The target was an acyltransferase from Methylophaga, possibly shown here as a single domain. The binder was a 66-residue miniprotein.

Target sequence: MTENIPTEDNGTLLTFDSRDQAAKLALDLINKARQEICFFGPLIDPVLFDNDAAAEKLSEFARRSPRTRIRIVVNDTQKNVVNSHRLLPLAQKLTSSIDIHIAGSKHRDLRQQYMLVDGKAYLFCPVAERYQGRAEMHAPAAVREMQQDFEEIWNHSKPDINTRRLNL

Starting binder sequence: MFASEAAFLAIFRLLRRPQRDPKRMRKAVREFAKKYADDPDVLAELRWQVKNFGPFFGVSLEDIEQ

Folding the sequences together gives this model.
């Protein structure tokens, strides 16, 4: 009983059209992560990240090495703070590994969300609240372009004041 | 439902536009459809995106079938 799935060259396009499917694919991406996780969206998505499995694996990834990094850019974190999103305490503890930013005005009204892992895997949701979209576990050419988009968003973003001033 | 990588990236670039003005978004979608008129994979992906997400941007299939 051996693995039949090629781990290094899996270019299979995956789709999702439910909260549960999106969360499972996000968890699969987090489990693959070795170097960097990038996320862009309207808020730190509660379906993808505010659950025990995701929080556990993100903590494990962030603590694995001093060079691992999680970069998050969102439009707003107010709902995350009010609802006590479980990544917020983790980010406060691991400030050298987890960075949360607020998007600049050029990028603030976008409705999409996406996650990029290690420059080679992605999850993309054109309208974040729909939880409908696509993911690929190995798509370095596509991710190269999406990563350039993320870096532009990042370079126009600012550290989030709400999560840096933890009043919880 | 499956589209080429080039079609996906073309749509990804289109969706980076600010969605504050539906008239501009409709114009951008029409111009996109004309630009890729000879690429059925890109047009199929565009139609799928407009069908599933168009209402969130003020866009309908009529905007790409002119």
């Amino acid at each position: 009983m051996t693995e039949n799935i090629p781990t290094e060259d899996n270019g299979t396009l995956l789709t999702f059209d439910s909260r549960d499917q999106a969360a499972k694919l996000a968890l699969d991406l987090i489990n693959k992560a070795r170097q960097e996780i990038c996320f862009f969206g309207p808020l730190i998505d509660p379906v993808l990240f505010d659950n025990d499995a995701a929080a556990e694996k993100l903590s494990e990834f962030a603590r694995r090495s001093p060079r691992t990094r999680i970069r998050i850019v969102v439009n707003d974190t107010q709902k995350n703070v009010v609802n006590s999103h479980r990544l917020l305490p983790l980010a406060q503890k691991l400030t050298s590994s987890i960075d949360i930013h607020i998007a600049g005005s050029k990028h603030r009204d976008l409705r999409q969300q996406y996650m990029l892992v290690d420059g080679k895997a992605y999850l993309f949701c054109p309208v974040a609240e729909r939880y409908q979209g696509r993911a690929e576990m190995h798509a370095p050419a596509a991710v190269r372009e999406m990563q350039q988009d993320f870096e532009e968003i990042w370079n126009h973003s600012k550290p989030d004041i709400n999560t840096r001033r933890l009043n919880l | 439902m499956f589209a080429s990588e080039a079609a996906f990236l073309a749509i990804f670039r289109l969706l980076r536009r600010p969605q504050r003005d539906p008239k501009r978004m409709r114009k951008a979608v029409r111009e996109f459809a004309k630009k890729y008129a000879d690429d059925p994979d890109v047009l199929a992906e565009l139609r799928w995106q407009v069908k599933n997400f168009g209402p969130f941007f003020g866009v309908s299939l009529e905007d790409i079938e002119q």

The site posed a mixed chemical problem. The target's Y122, F124, P126, V127 and M146 offered nonpolar and aromatic surface, but charge surrounded them: acidic D109, E145, D149 and E152, and basic R111, R130 and R134. A binder had to cover the greasy part without stranding charges at its edges. The starting binder used two helices. Helix 1 set F8, L9, F12 and L15 against the target, with R13 and R16 facing its acids. Helix 3 brought N52, F53, F56 and F57 to the loop around P126 and V127. Every structure and every outcome below was computed, and nothing was measured at the bench.

## Design 1: F12H, Q19A, F56Y

With F12H, Q19A and F56Y applied together, contact with the target was predicted to weaken, so the starting binder remained the running best. There, binder F12 lay against Y114, F124, M146 and D149, Q19 had no lasting contact, and F56 covered V127 and R130 while its backbone hydrogen-bonded to R111. The new pose was too uncertain to read contacts from. Putting a more polar histidine ring near F124 and M146 may have hurt, but the three mutations were not separated.

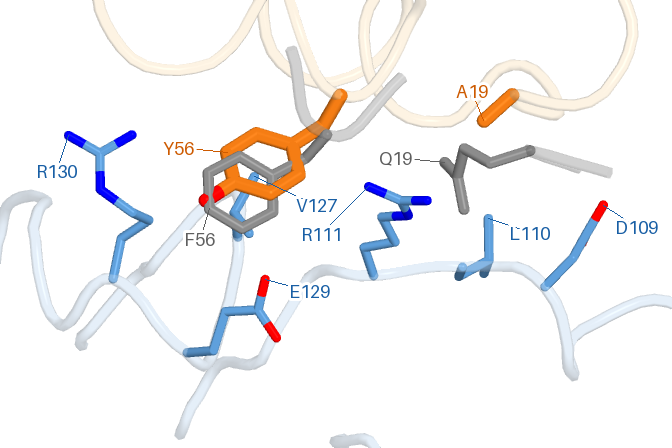
Close-up of F56Y and Q19A, with the old side chains in gray, the new ones in orange, and target residues D109, L110, R111, V127, E129 and R130 in blue. Only one of the repeated predictions is pictured each time, with dashes for its possible hydrogen bonds; the text counts only contacts that most of the models share.

## Design 2: F2S

F2S was predicted to be binding-neutral, and the running best stayed in place. Binder F2, in the loop before helix 1, had rested on the target's L13. S2 found no steady partner, while neighboring M1 settled against A141. That small nonpolar contact may have made up for the lost one.

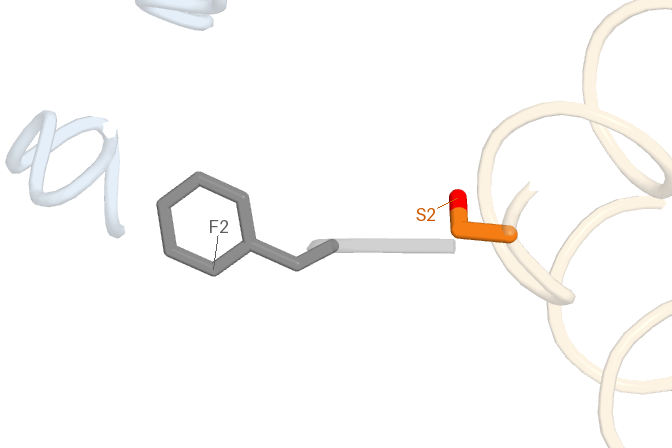
Close-up of F2S, with the old binder laid onto the new pose and no target residue near enough to be drawn.

## Design 3: A3T, E5D

Judged against the running best, A3T and E5D together were predicted to confer no real change in binding, and they were not kept. A3 had made only a glancing contact with the target's R134, and T3 made none that lasted. The E5 side chain had hydrogen-bonded to the backbone of A142 and touched that residue. D5 instead sat near E136, an acid facing an acid, and F2 lost its contact with L13. Since the prediction held despite these losses, this edge of helix 1 probably contributed little.

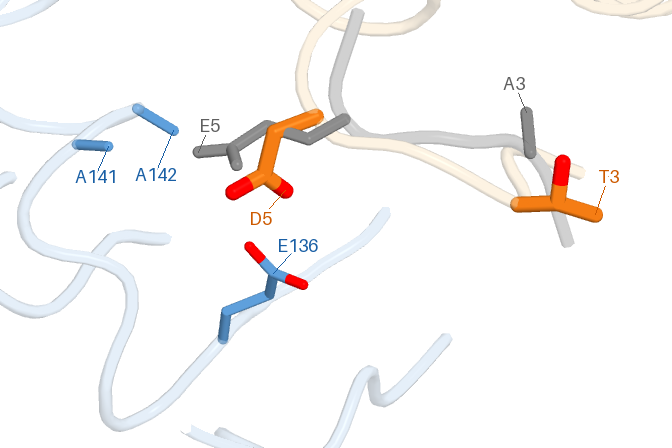
Close-up of E5D and A3T, with target residues E136, A141 and A142.

## Design 4: R20H

The binder was changed by R20H, in the loop after helix 1. What was predicted to follow for binding was no clear net effect, and the running best was unchanged. R20 had both touched the target's D109 and formed a salt bridge with it. H20 kept the touch but not the salt bridge. The remaining contact may have been enough, as histidine is polar and can still sit comfortably beside an acid.

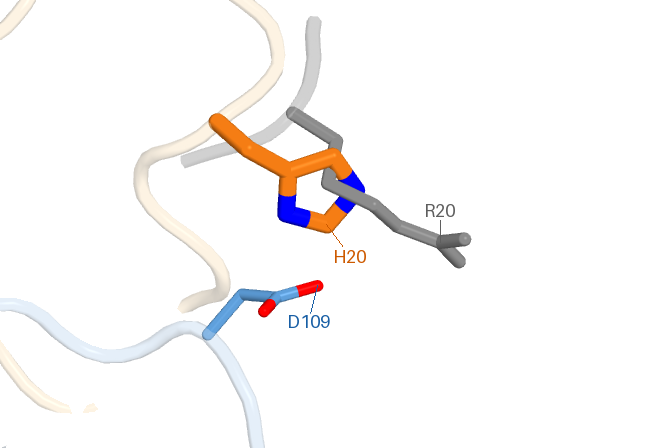
Close-up of R20H, with target residue D109.

## Design 5: P18V

Here P18V was predicted to hold binding about steady, and the running best carried on. Binder P18, in the same loop, had only brushed the target's L110, and V18 made no steady contact. F2 also let go of L13, and the backbone hydrogen bond from L15 to Q112 disappeared. With so little contact at position 18 to begin with, a swap between two nonpolar residues probably had little to disturb.

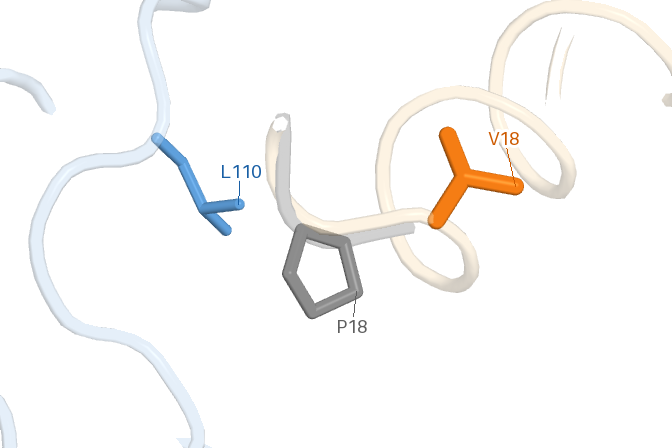
Close-up of P18V, with target residue L110.

## Design 6: F2Y, L15A

With F2Y and L15A applied, contact with the target was predicted to weaken, and the design was set aside. In the running best, F2 touched L13, while L15 lay against the target's F124 and hydrogen-bonded through its backbone to Q112. The new pose was not reliable enough to show what replaced these contacts. Alanine offers F124 much less nonpolar surface than leucine, which may explain part of the loss, but F2Y was changed at the same time.

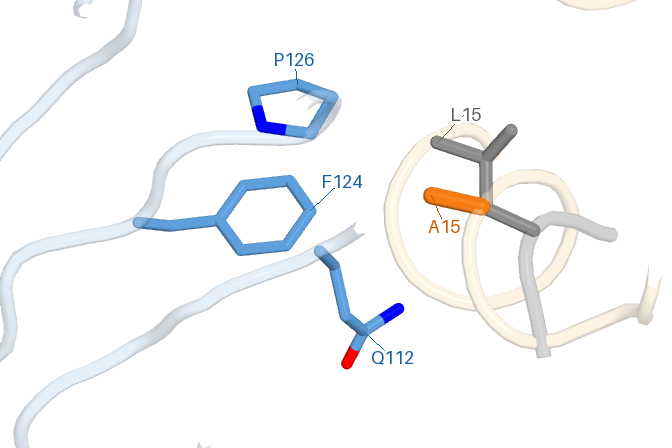
Close-up of L15A, with target residues Q112, F124 and P126.

## Design 7: M1L, R17G, K51A

M1L, R17G and K51A together were predicted to be a gain for binding, and this design became the running best. The contacts gave no explanation. M1 had grazed the target's T15 and R17 had grazed L110, while K51, on helix 3, had no steady partner. None of the three replacements gained one. The benefit therefore belongs to the set, with its source unresolved.

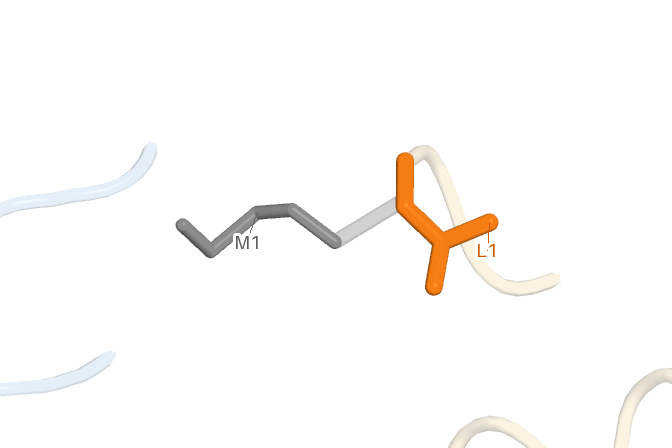
Close-up of M1L, with the old binder laid onto the new pose and no target residue near enough to be drawn.

## Design 8: Q49L, F56Y

Judged against the running best, Q49L and F56Y together were predicted to confer much improved binding, and the design became the new running best. On helix 3, Q49 had barely met the target's P126, whereas L49 lay firmly against it. Y56 kept F56's contacts with V127 and R130, added E129, and showed a backbone hydrogen bond to R111. Elsewhere, R16 gained a hydrogen bond to H107, Q19 gained one to Q112, and W48 joined L49 on P126. Nonpolar leucine suits proline better than polar glutamine does, a likely part of the gain, though the two mutations were never separated.

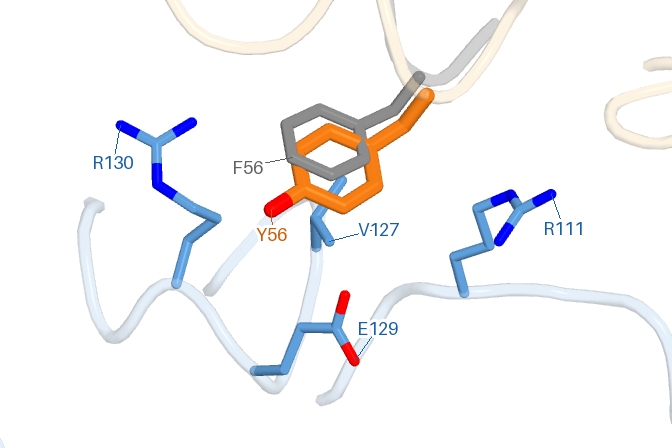
Close-up of F56Y, with target residues R111, V127, E129 and R130.

## Design 9: E5T, K27Q, S60T

The binder was changed by E5T, K27Q and S60T. What was predicted to follow for binding was essentially no net effect, so the running best stood. T5 gave up E5's hydrogen bond to the backbone of A142 but rested on both A141 and A142. Positions 27 and 60 had no steady target contact before or after. F8 gained contact with A142, and L15 lost its backbone hydrogen bond to Q112. Threonine's small methyl group probably suited the two alanines well enough to offset the lost hydrogen bond.

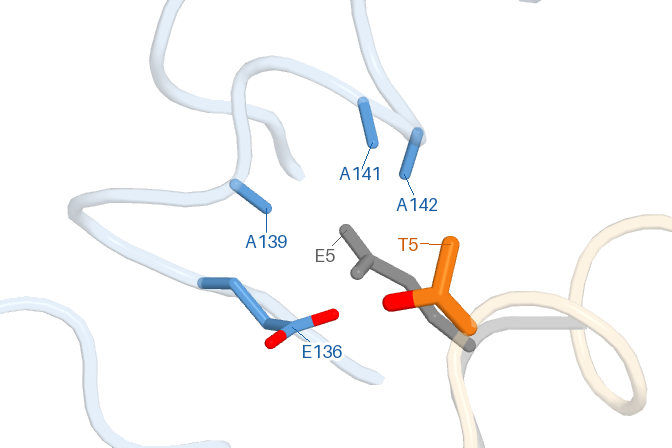
Close-up of E5T, with target residues E136, A139, A141 and A142.

## Design 10: F53Q

Here F53Q was predicted to lower binding greatly, and it was rejected. Binder F53, on helix 3, had covered the target's P126, V127, R130 and Q132. Q53 still touched P126 and V127, and its side chain hydrogen-bonded to Q132 and to the backbone of V127, but its packing against R130 and Q132 was gone. W48 moved from P126 to Q132, and L15 lost its backbone hydrogen bond to Q112. The new hydrogen bonds apparently could not repay the loss of a large nonpolar ring.

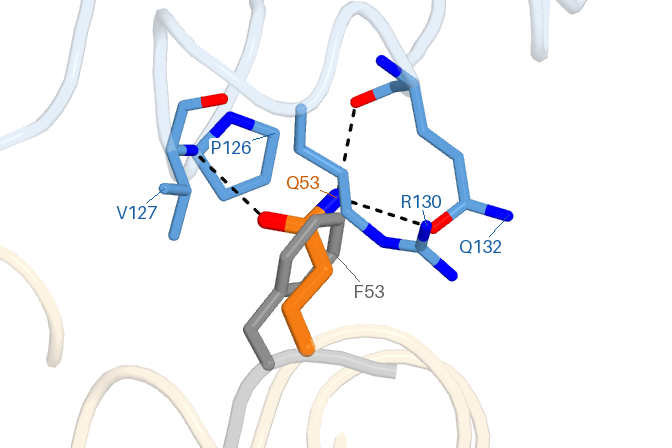
Close-up of F53Q, with target residues P126, V127, R130 and Q132.

## Design 11: Q19A, F53L

With Q19A and F53L applied, contact with the target was predicted to weaken greatly, and the running best was retained. Q19 had touched L110 and R111 and hydrogen-bonded to Q112 and to the backbone of R111; A19 kept only a touch on R111. L53 still covered P126, V127 and R130 but no longer reached Q132. R16's hydrogen bond to H107, W48's contact with P126 and N52's backbone hydrogen bond to R130 also vanished. Losing polar groups at 19 and an aromatic ring at 53 could both have mattered, and this design could not divide the blame.

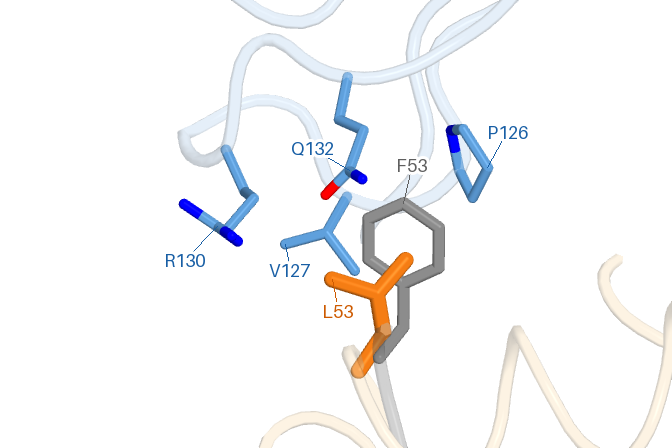
Close-up of F53L, with target residues P126, V127, R130 and Q132.

## Design 12: E5T

E5T, now on its own, was predicted to be about binding-neutral, and the running best did not change. As before, T5 swapped the side chain's hydrogen bond to the backbone of A142 for contact with both A141 and A142. The trade again looked roughly even, a small nonpolar contact standing in for a polar one.

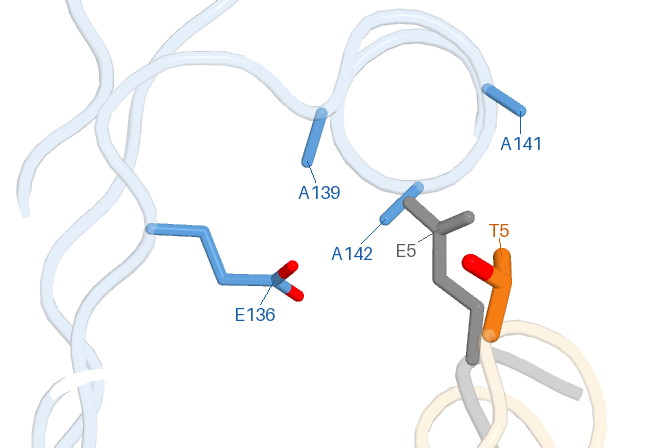
Close-up of E5T, with target residues E136, A139, A141 and A142.

## Design 13: F53L

Judged against the running best, F53L alone was predicted to confer greatly diminished binding, and it was dropped. L53 kept P126, V127 and R130 but lost Q132. Nearby, N52 lost both its hydrogen bond to Q132 and its packing there, and L15 lost its backbone hydrogen bond to Q112. Leucine is nonpolar too, so the missing aromatic ring is the likelier cause. The mutation was enough for a large predicted loss without Q19A.

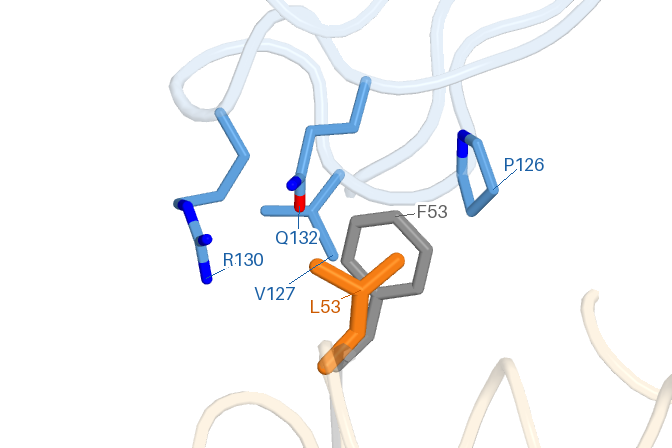
Close-up of F53L, with target residues P126, V127, R130 and Q132.

## Design 14: F2S

The binder was changed by F2S, this time on the newer background. What was predicted to follow for binding was enhancement, and the design became the running best. F2 no longer had a steady target contact here, and S2 made none either. L1 gained contact with A141, while E5 lost its hydrogen bond to the backbone of A142. A small polar residue may simply suit this unpartnered position better than a large nonpolar ring.

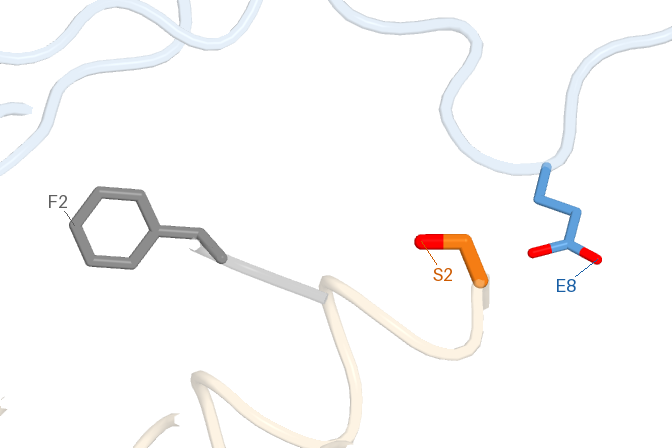
Close-up of F2S, with the old binder laid onto the new pose and target residue E8.

## Design 15: W48Y

Here W48Y was predicted to keep binding about steady, and the running best remained. On helix 3, W48 had rested against the target's P126. Y48 gave that up and hydrogen-bonded to Q132 instead. One polar contact seems to have paid for one nonpolar contact, with L49 still available to cover the proline.

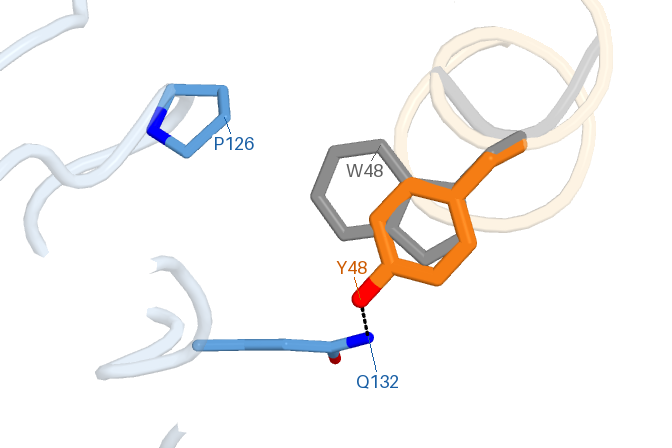
Close-up of W48Y, with target residues P126 and Q132.

## Design 16: F8M

With F8M applied, contact with the target was predicted to weaken, and the mutation was not kept. F8, on helix 1, had covered Y122, F124, R134 and M146; M8 held only Y122 and F124. E5 gained contact with A139 and a side-chain hydrogen bond to the backbone of A142. R16 gained a hydrogen bond to Q112 but lost its hydrogen bond to H107 and its salt bridge with E152, and L15 lost its backbone hydrogen bond to Q112. Methionine is nonpolar but has no aromatic ring, which may be why it covered less.

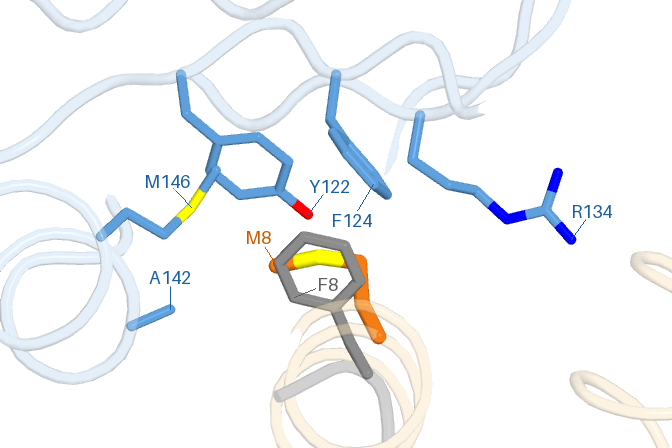
Close-up of F8M, with target residues Y122, F124, R134, A142 and M146.

## Design 17: F53Y

F53Y was predicted to be a loss for binding, and the running best held. Y53 kept all four of F53's packing partners, and its side chain added hydrogen bonds to Q132 and to that residue's backbone. Yet N52 lost its packing on Q132, F57 lost V127, and L15 lost its backbone hydrogen bond to Q112. The extra polar hydroxyl may have fitted poorly in a largely nonpolar contact.

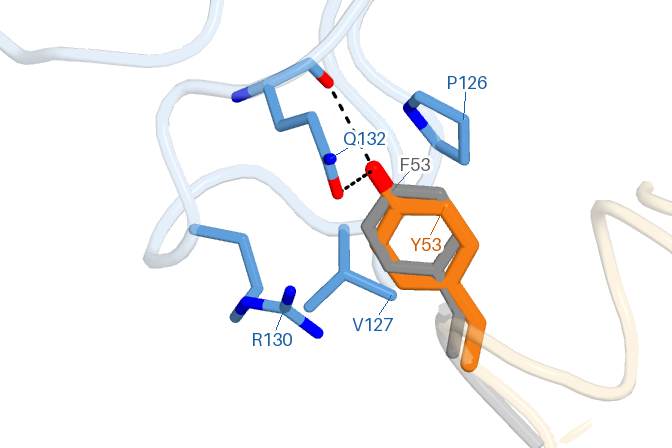
Close-up of F53Y, with target residues P126, V127, R130 and Q132.

## Design 18: L9M, F12L, R13H

Judged against the running best, L9M, F12L and R13H together were predicted to confer greatly diminished binding, and the design was discarded. M9 kept A142 and E145 and added A141. L12 kept F124 and M146 but lost Y114 and D149. H13 touched and hydrogen-bonded to E145 where R13 had formed a salt bridge. L1 also lost A141, and L15 lost P126. The missing aromatic ring at 12 may have contributed, but no single mutation could be blamed.

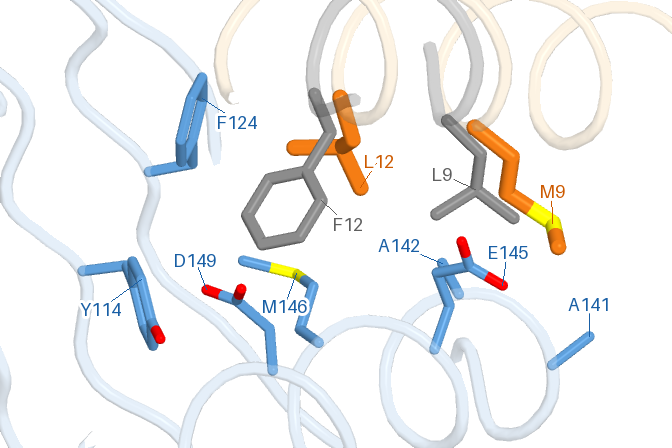
Close-up of F12L and L9M, with target residues Y114, F124, A141, A142, E145, M146 and D149.

## The overall best

The overall best was design 14, predicted to bind far better than the starting binder. It carried M1L, F2S, R17G, Q49L, K51A and F56Y.

Final binder sequence: LSASEAAFLAIFRLLRGPQRDPKRMRKAVREFAKKYADDPDVLAELRWLVANFGPYFGVSLEDIEQ

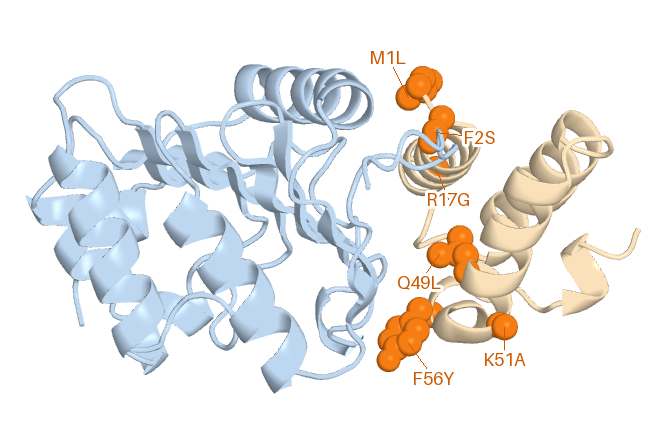
The whole final complex, with the target in pale blue, the binder in pale orange, and the side chains that differ from the start as orange spheres.

## What this target wants from a binder

The predictions favor a nonpolar, aromatic core with polar and charged residues around it. Position 53 gave the clearest lesson: phenylalanine was preferred over leucine, glutamine and tyrosine against P126, V127, R130 and Q132, even when the replacement gained hydrogen bonds. Position 8 also favored phenylalanine, with methionine predicted to be worse against Y122, F124, R134 and M146.

Leucine at 49 with tyrosine at 56 was strongly favored as a pair, but their shares are unknown. Keeping F12, L15 and R13 is sensible given their contacts with F124 and E145, though each was changed only alongside other residues. The same doubt covers Q19, and the joint gain from M1L, R17G and K51A.

Other positions look forgiving. Position 5 tolerated threonine, 20 tolerated histidine, 18 tolerated valine, and 48 tolerated tyrosine. Serine at 2 was neutral at first and favorable later, so its value seems to depend on the surrounding design. The main thing to avoid is trading the aromatic surface at 53 or 8 for a flexible or more polar side chain: new hydrogen bonds there did not make up the predicted loss.